Client: Which surface of the target does this antibody Fv cover?

Consultant: It covers a largely helical face and neighbouring loops, including the C-terminal tail, of a phage tail assembly protein from Zooshikella ganghwensis. All structures and binding outcomes here are computer predictions, not measurements.

Client: The target sequence is: MKQLFKLEYPITVNGETIEEISLRRPTVKDAKAVEQMGGGEIEFSINMLACLSGIDKRSLENLDMVDFEKLGDFFEKNFRPRQQ

The starting binder is: VH: QVQLQESGPGLVKPSETLSLTCSVSGGFNGRRSWTWIRQPPGKGLEWVGYIDNDGITTYNPSLKSRITISVAPSKNHFSLELTSMTAADTAVYYCARSNIFILSFFSYWGQGTLVTVSS VL: DIVMTQSPVSLPVTPGEPASISCNSSQSLLDKNGLNYLDWYLQKPGQSPKLMIYLAMIRAFGVPDRFSGSGSGTDFTLKISRVEAEDVGVYYCMQGFQAPNTFGPGTRVDIK

Consultant: Binder residues carry HC for the heavy chain or LC for the light, and unprefixed residues are the target's. Numbering is sequential along each chain.

Client: How would you tag LC Y37M against the start: better, worse or tie?

Consultant: Worse, by prediction. LC Y37, in CDR-L1, rests against P81. Methionine keeps that contact, so a flat ring probably suits the proline better than a flexible chain.

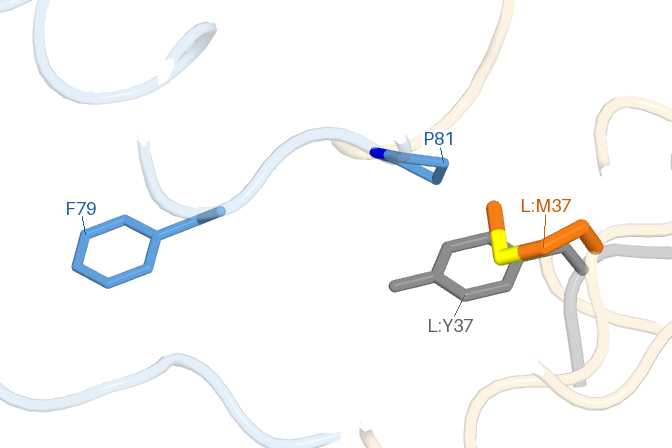
LC Y37M beside F79 and P81, with the old side chain gray, the new one orange and target residues blue. Each close-up shows one of several predicted models, with close polar atoms joined by dashes; a bond that most other predictions lack is treated as absent in the text.

Client: Does HC N99E with LC G96K disrupt association?

Consultant: Yes, predicted association is severely disrupted. HC N99 in CDR-H3 grazes E41, F44 and R80, while LC G96 in CDR-L3 grazes P81 and Q83. The new design cannot be placed reliably. Glutamate may repel E41, or lysine may crowd the tail, but neither substitution is isolated.

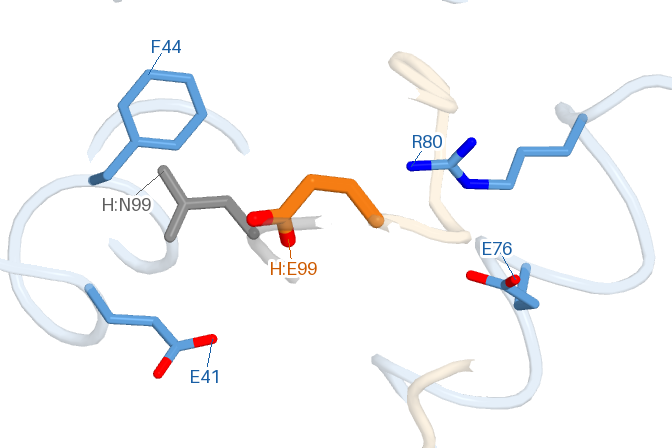
HC N99E laid onto the earlier pose, near E41, F44, E76 and R80.

Client: How does binding shift, if at all, with LC L35W and LC Y37L?

Consultant: It shifts downward in the model. In CDR-L1, LC L35 hardly reaches V28, whereas tryptophan lies against P26, V28 and P81. LC L37 still meets P81, but HC T58 loses its hydrogen bond to Q83, and LC A99 its packing there. The added surface apparently cannot offset those losses or the missing tyrosine ring.

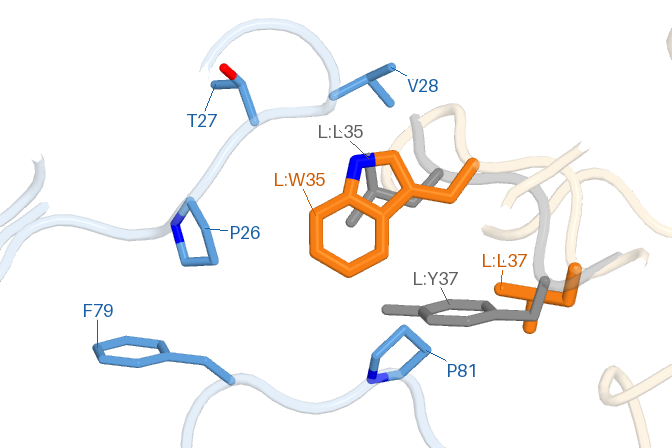
LC L35W and LC Y37L near P26, V28 and P81.

Client: Does LC I58D bind more tightly than the best design so far?

Consultant: No, predicted binding is far weaker. LC I58 in CDR-L2 nestles against V28, A31 and K32, and with aspartate no dependable pose emerges. Burying a charge on this mostly nonpolar patch is probably costly, even beside a lysine.

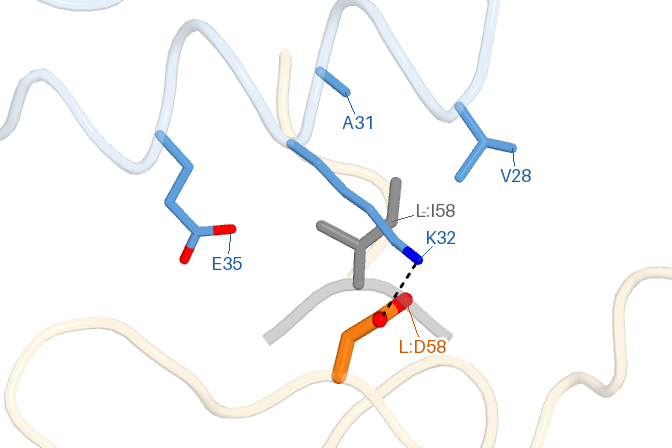
LC I58D with V28, A31, K32 and E35.

Client: Can HC S104G out-bind the starting design?

Consultant: Yes, it is predicted to, and it becomes the best design so far. This CDR-H3 position keeps its backbone hydrogen bond to R80, and the LC G96 backbone gains one to Q83. Glycine may let the loop settle more comfortably beside the tail.

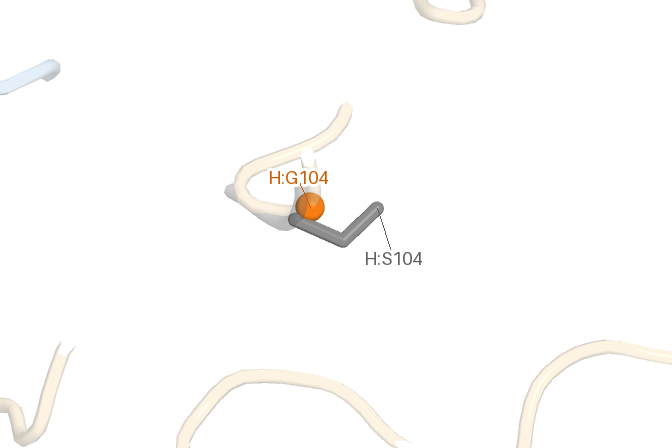
HC S104G, with no target residue close enough to draw.

Client: With that glycine carried forward, is HC L103Y better, worse or a tie?

Consultant: Worse, as modelled. HC L103 in CDR-H3 sits against P26 and F75. Tyrosine also reaches F79 and R80, but the backbone bond from HC G104 to R80 disappears. The larger ring seems to displace the neighbouring backbone.

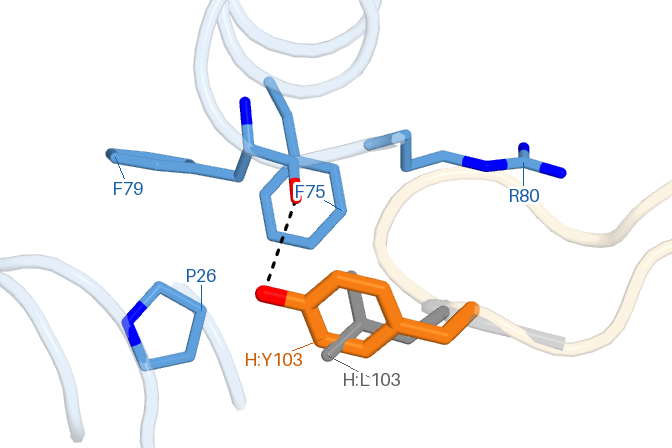
HC L103Y among P26, F75, F79 and R80.

Client: Does HC R31Y disrupt association?

Consultant: Yes, computed association suffers. HC R31 in CDR-H1 has no steady partner here. Tyrosine only brushes E69, and HC I100 stops packing against E41. Losing a positive charge near an acidic helix may matter, though the contacts do not settle it.

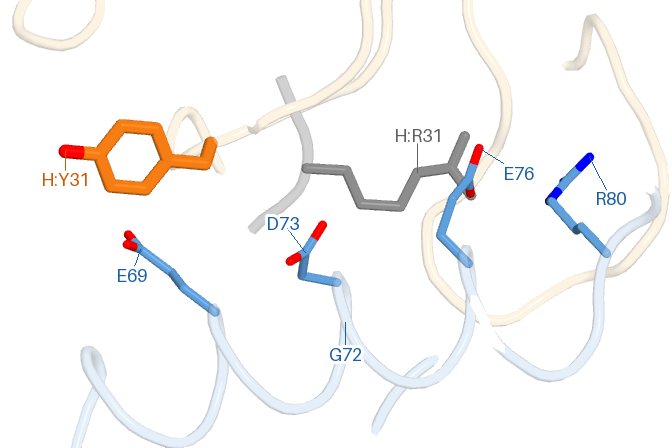
HC R31Y near E69, D73 and E76.

Client: Which way, if any, does HC G104Y move binding?

Consultant: Sharply downward, the prediction says. Glycine bonds to R80 through its backbone. Tyrosine hydrogen-bonds to the F79 and R80 backbones and leans on R80 and P81, but other bonds vanish: HC T58 to Q83, HC I100 to S45 and HC I102 to R80. Bulk here probably unseats CDR-H3, consistent with glycine beating serine.

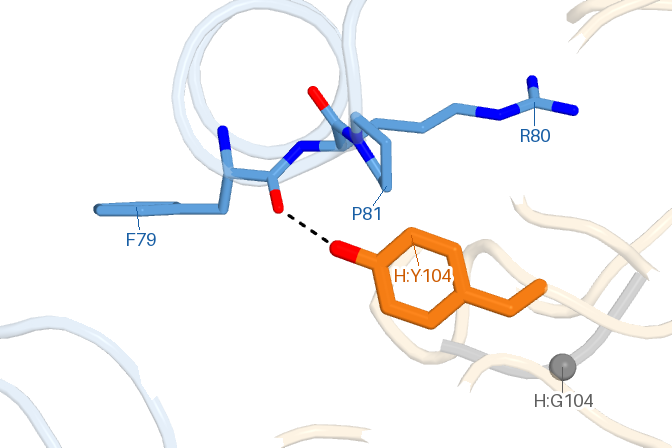
HC G104Y with F79, R80 and P81.

Client: Is LC G96A a tighter binder than the best design so far?

Consultant: No, modelled binding is weaker. Alanine loses glycine's backbone bond to Q83 and merely skims P81 and Q83, while HC I100 loses its bond to S45. Even a methyl group may disturb this part of CDR-L3.

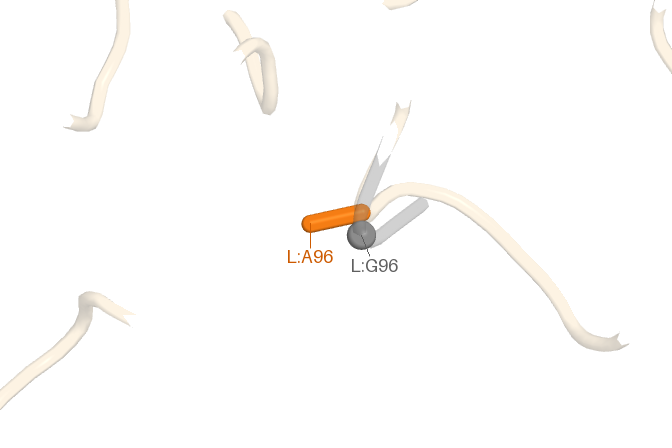
LC G96A, with no target residue close enough to draw.

Client: Can HC F28S out-bind the best design so far?

Consultant: No, it is expected to fall short. HC F28 in CDR-H1 covers the hydrophobic I42 and M65, whereas serine only grazes E69. A small polar group presumably leaves that patch uncovered.

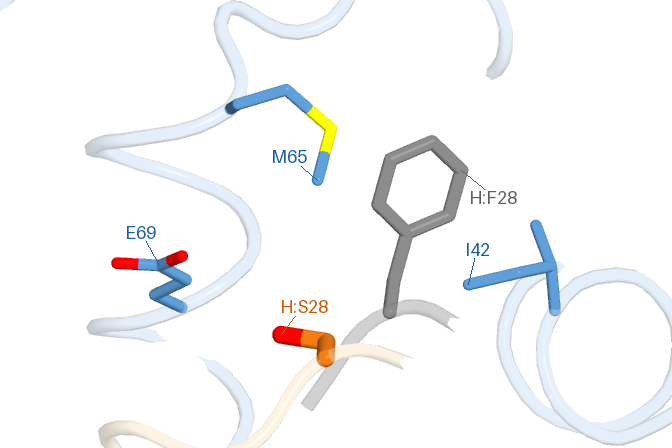
HC F28S near I42, M65 and E69.

Client: Better, worse or tie for HC F105R?

Consultant: Worse, by prediction. Like the CDR-H3 phenylalanine, arginine lies against Q83. It adds a hydrogen bond to the P81 backbone but brings positive charge close to R80. Repulsion may contribute, along with HC L103 leaving P26 and LC G96 losing its bond to Q83.

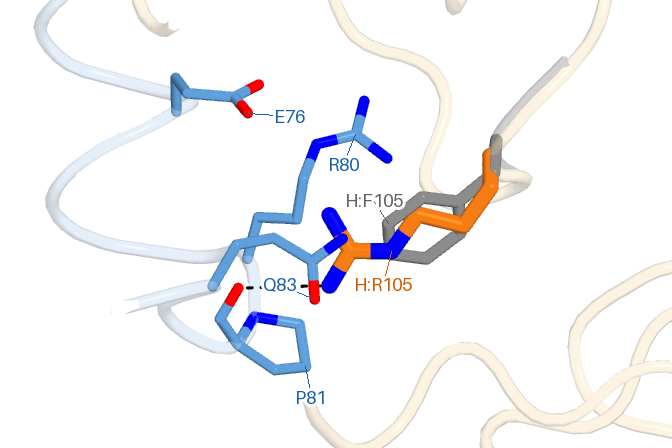
HC F105R with E76, R80, P81 and Q83.

Client: Does HC F105L disrupt association?

Consultant: Yes, severely in the model. Leucine scarcely reaches Q83, where phenylalanine packs. Since both replacements do worse, the ring's size and flatness probably matter more than hydrophobicity alone.

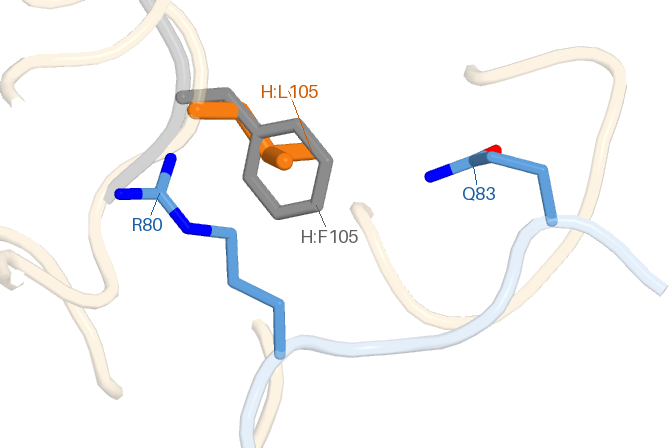
HC F105L beside R80 and Q83.

Client: How does binding shift, if at all, with HC R32K?

Consultant: It is predicted to shift far downward. In the best design so far, this CDR-H1 arginine only brushes E69, and lysine brushes D73 and E76. Elsewhere, HC Y108 gains a bond to E41, while HC I100 loses its bond to E41 and HC T58 its bond to Q83. Arginine may support the loops' shape, but its direct contacts cannot explain so large a drop.

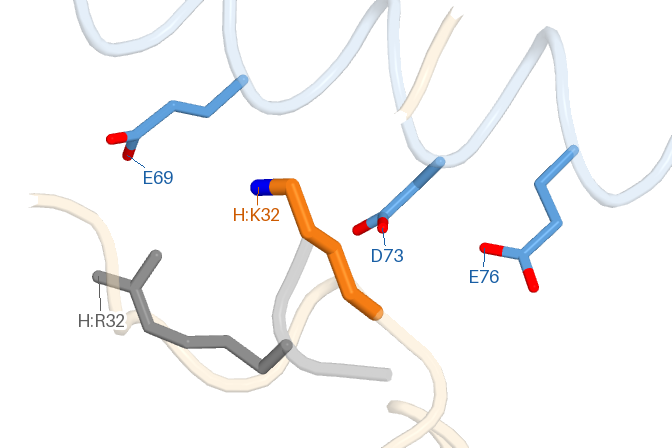
HC R32K near E69, D73 and E76.

Client: Does LC F61W bind more tightly than the best design so far?

Consultant: No, computed binding is weaker. LC F61 in CDR-L2 rests on G38, and its backbone bonds to E35. Tryptophan loses that bond and only skims G38 and G39, suggesting that it is too large to sit as close.

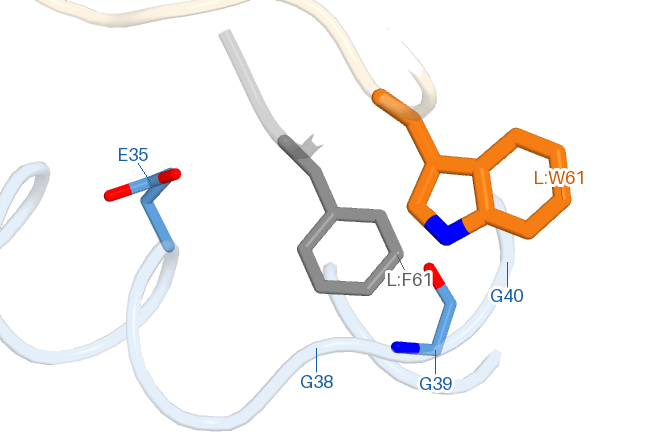
LC F61W with E35, G38, G39 and G40.

Client: Can HC N99R out-bind the best design so far?

Consultant: Yes, in the prediction it can, so it is carried forward. Asparagine lies against E41, whereas arginine forms a salt bridge with E35 and packs against F44. Its length and charge appear to suit this acidic region, outweighing lost bonds from HC S33 to E76 and HC I100 to S45.

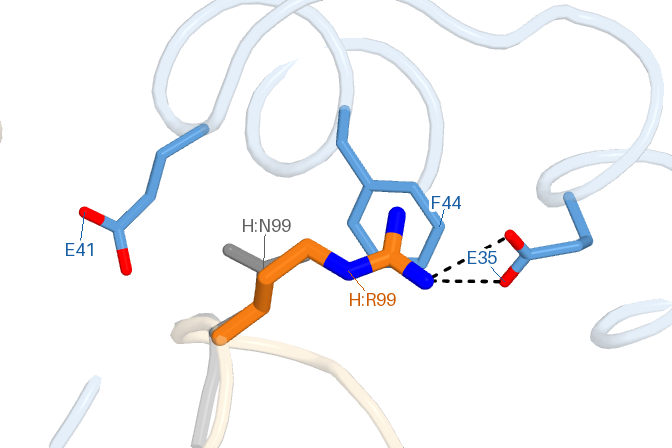
HC N99R with E35, E41 and F44.

Client: How would you tag adding LC I58V and LC A60L?

Consultant: Better, as modelled, and both are kept. In CDR-L2, valine holds A31 and K32 but gives up isoleucine's contacts with V28 and E35. LC L60, like the alanine, hardly meets E35. Meanwhile LC L35 gains T27 and LC M57 gains K32. The light chain may sit more snugly, though neither substitution can take sole credit.

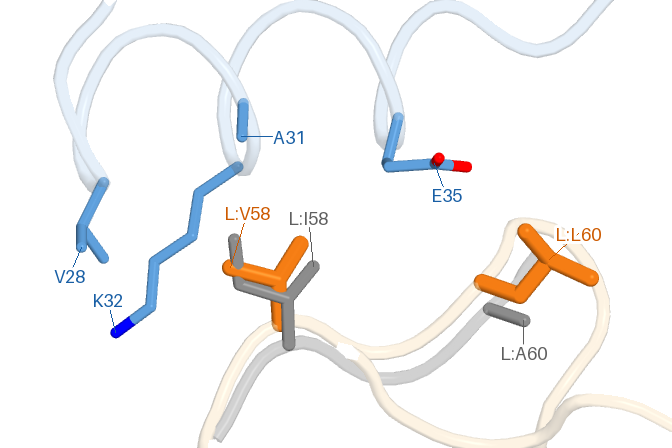
LC I58V and LC A60L near V28, A31, K32 and E35.

Client: Does HC I100T disrupt that design's association?

Consultant: No, predicted association is essentially unaffected, and isoleucine stays. Threonine keeps this CDR-H3 position's packing and backbone bond with E41, adding a side-chain bond to E41 and a backbone bond to S45. These may only repay the cost of shedding water.

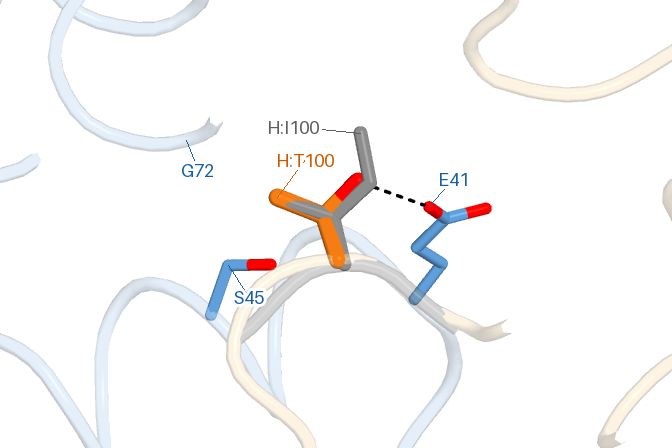
HC I100T with E41, S45 and G72.

Client: Does binding shift with HC I102S and LC F97V?

Consultant: It doesn't shift appreciably in the model, so neither is kept. In CDR-H3, serine preserves isoleucine's contact with F44 and backbone bond to R80. In CDR-L3, valine, like phenylalanine, only skirts the tail around P81 and R82. Bulk seems dispensable at both positions, although opposing effects could cancel.

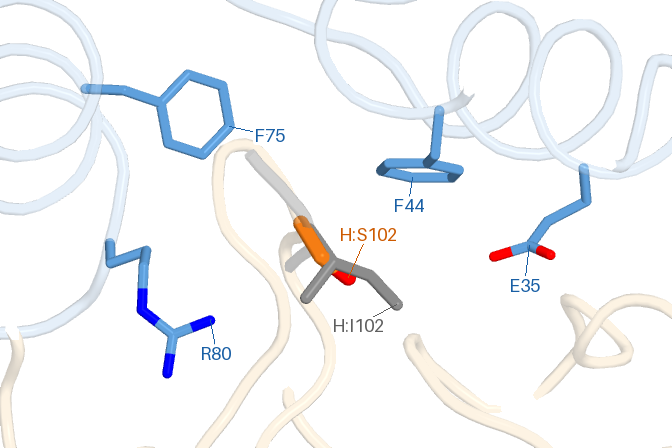
HC I102S near E35, F44, F75 and R80.

Client: Which design is best overall?

Consultant: The one combining HC N99R, HC S104G, LC I58V and LC A60L. It is predicted to bind far better than the start, with a confidently modelled interface.

Its sequence is: VH: QVQLQESGPGLVKPSETLSLTCSVSGGFNGRRSWTWIRQPPGKGLEWVGYIDNDGITTYNPSLKSRITISVAPSKNHFSLELTSMTAADTAVYYCARSRIFILGFFSYWGQGTLVTVSS VL: DIVMTQSPVSLPVTPGEPASISCNSSQSLLDKNGLNYLDWYLQKPGQSPKLMIYLAMVRLFGVPDRFSGSGSGTDFTLKISRVEAEDVGVYYCMQGFQAPNTFGPGTRVDIK

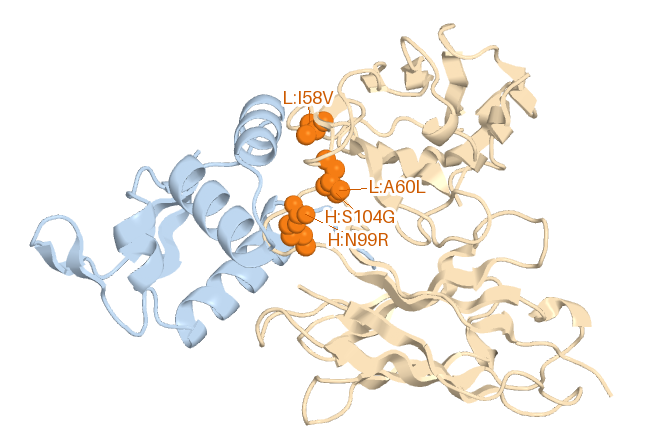
The whole final complex, with the target pale blue, the binder pale orange and side chains that differ from the start as orange spheres.

Client: What does this target want from a binder?

Consultant: The predictions favor well-fitted hydrophobic side chains on its helical face. HC F101, never varied, sits among M48, L49, F68, L71 and F75. Around it, they favor phenylalanine at HC 28 over I42 and M65, leucine at HC 103 against P26 and F75, and a branched nonpolar residue at LC 58 beside A31 and K32.

Near the acidic E35 and E41, they favor arginine at HC 99, although in the final design it packs against E41 and F44 without the E35 salt bridge, while HC R97 pairs with E41. Along the tail, they favor aromatic rings at LC 37 and HC 105, and glycines at HC 104 and LC 96, whose backbones bond to R80 and Q83.

They disfavor enlarging those glycines, HC L103 or LC F61, putting aspartate at LC 58, and treating lysine as equivalent to HC R32. Extra contacts often bring no predicted gain when they cost existing hydrogen bonds to the tail.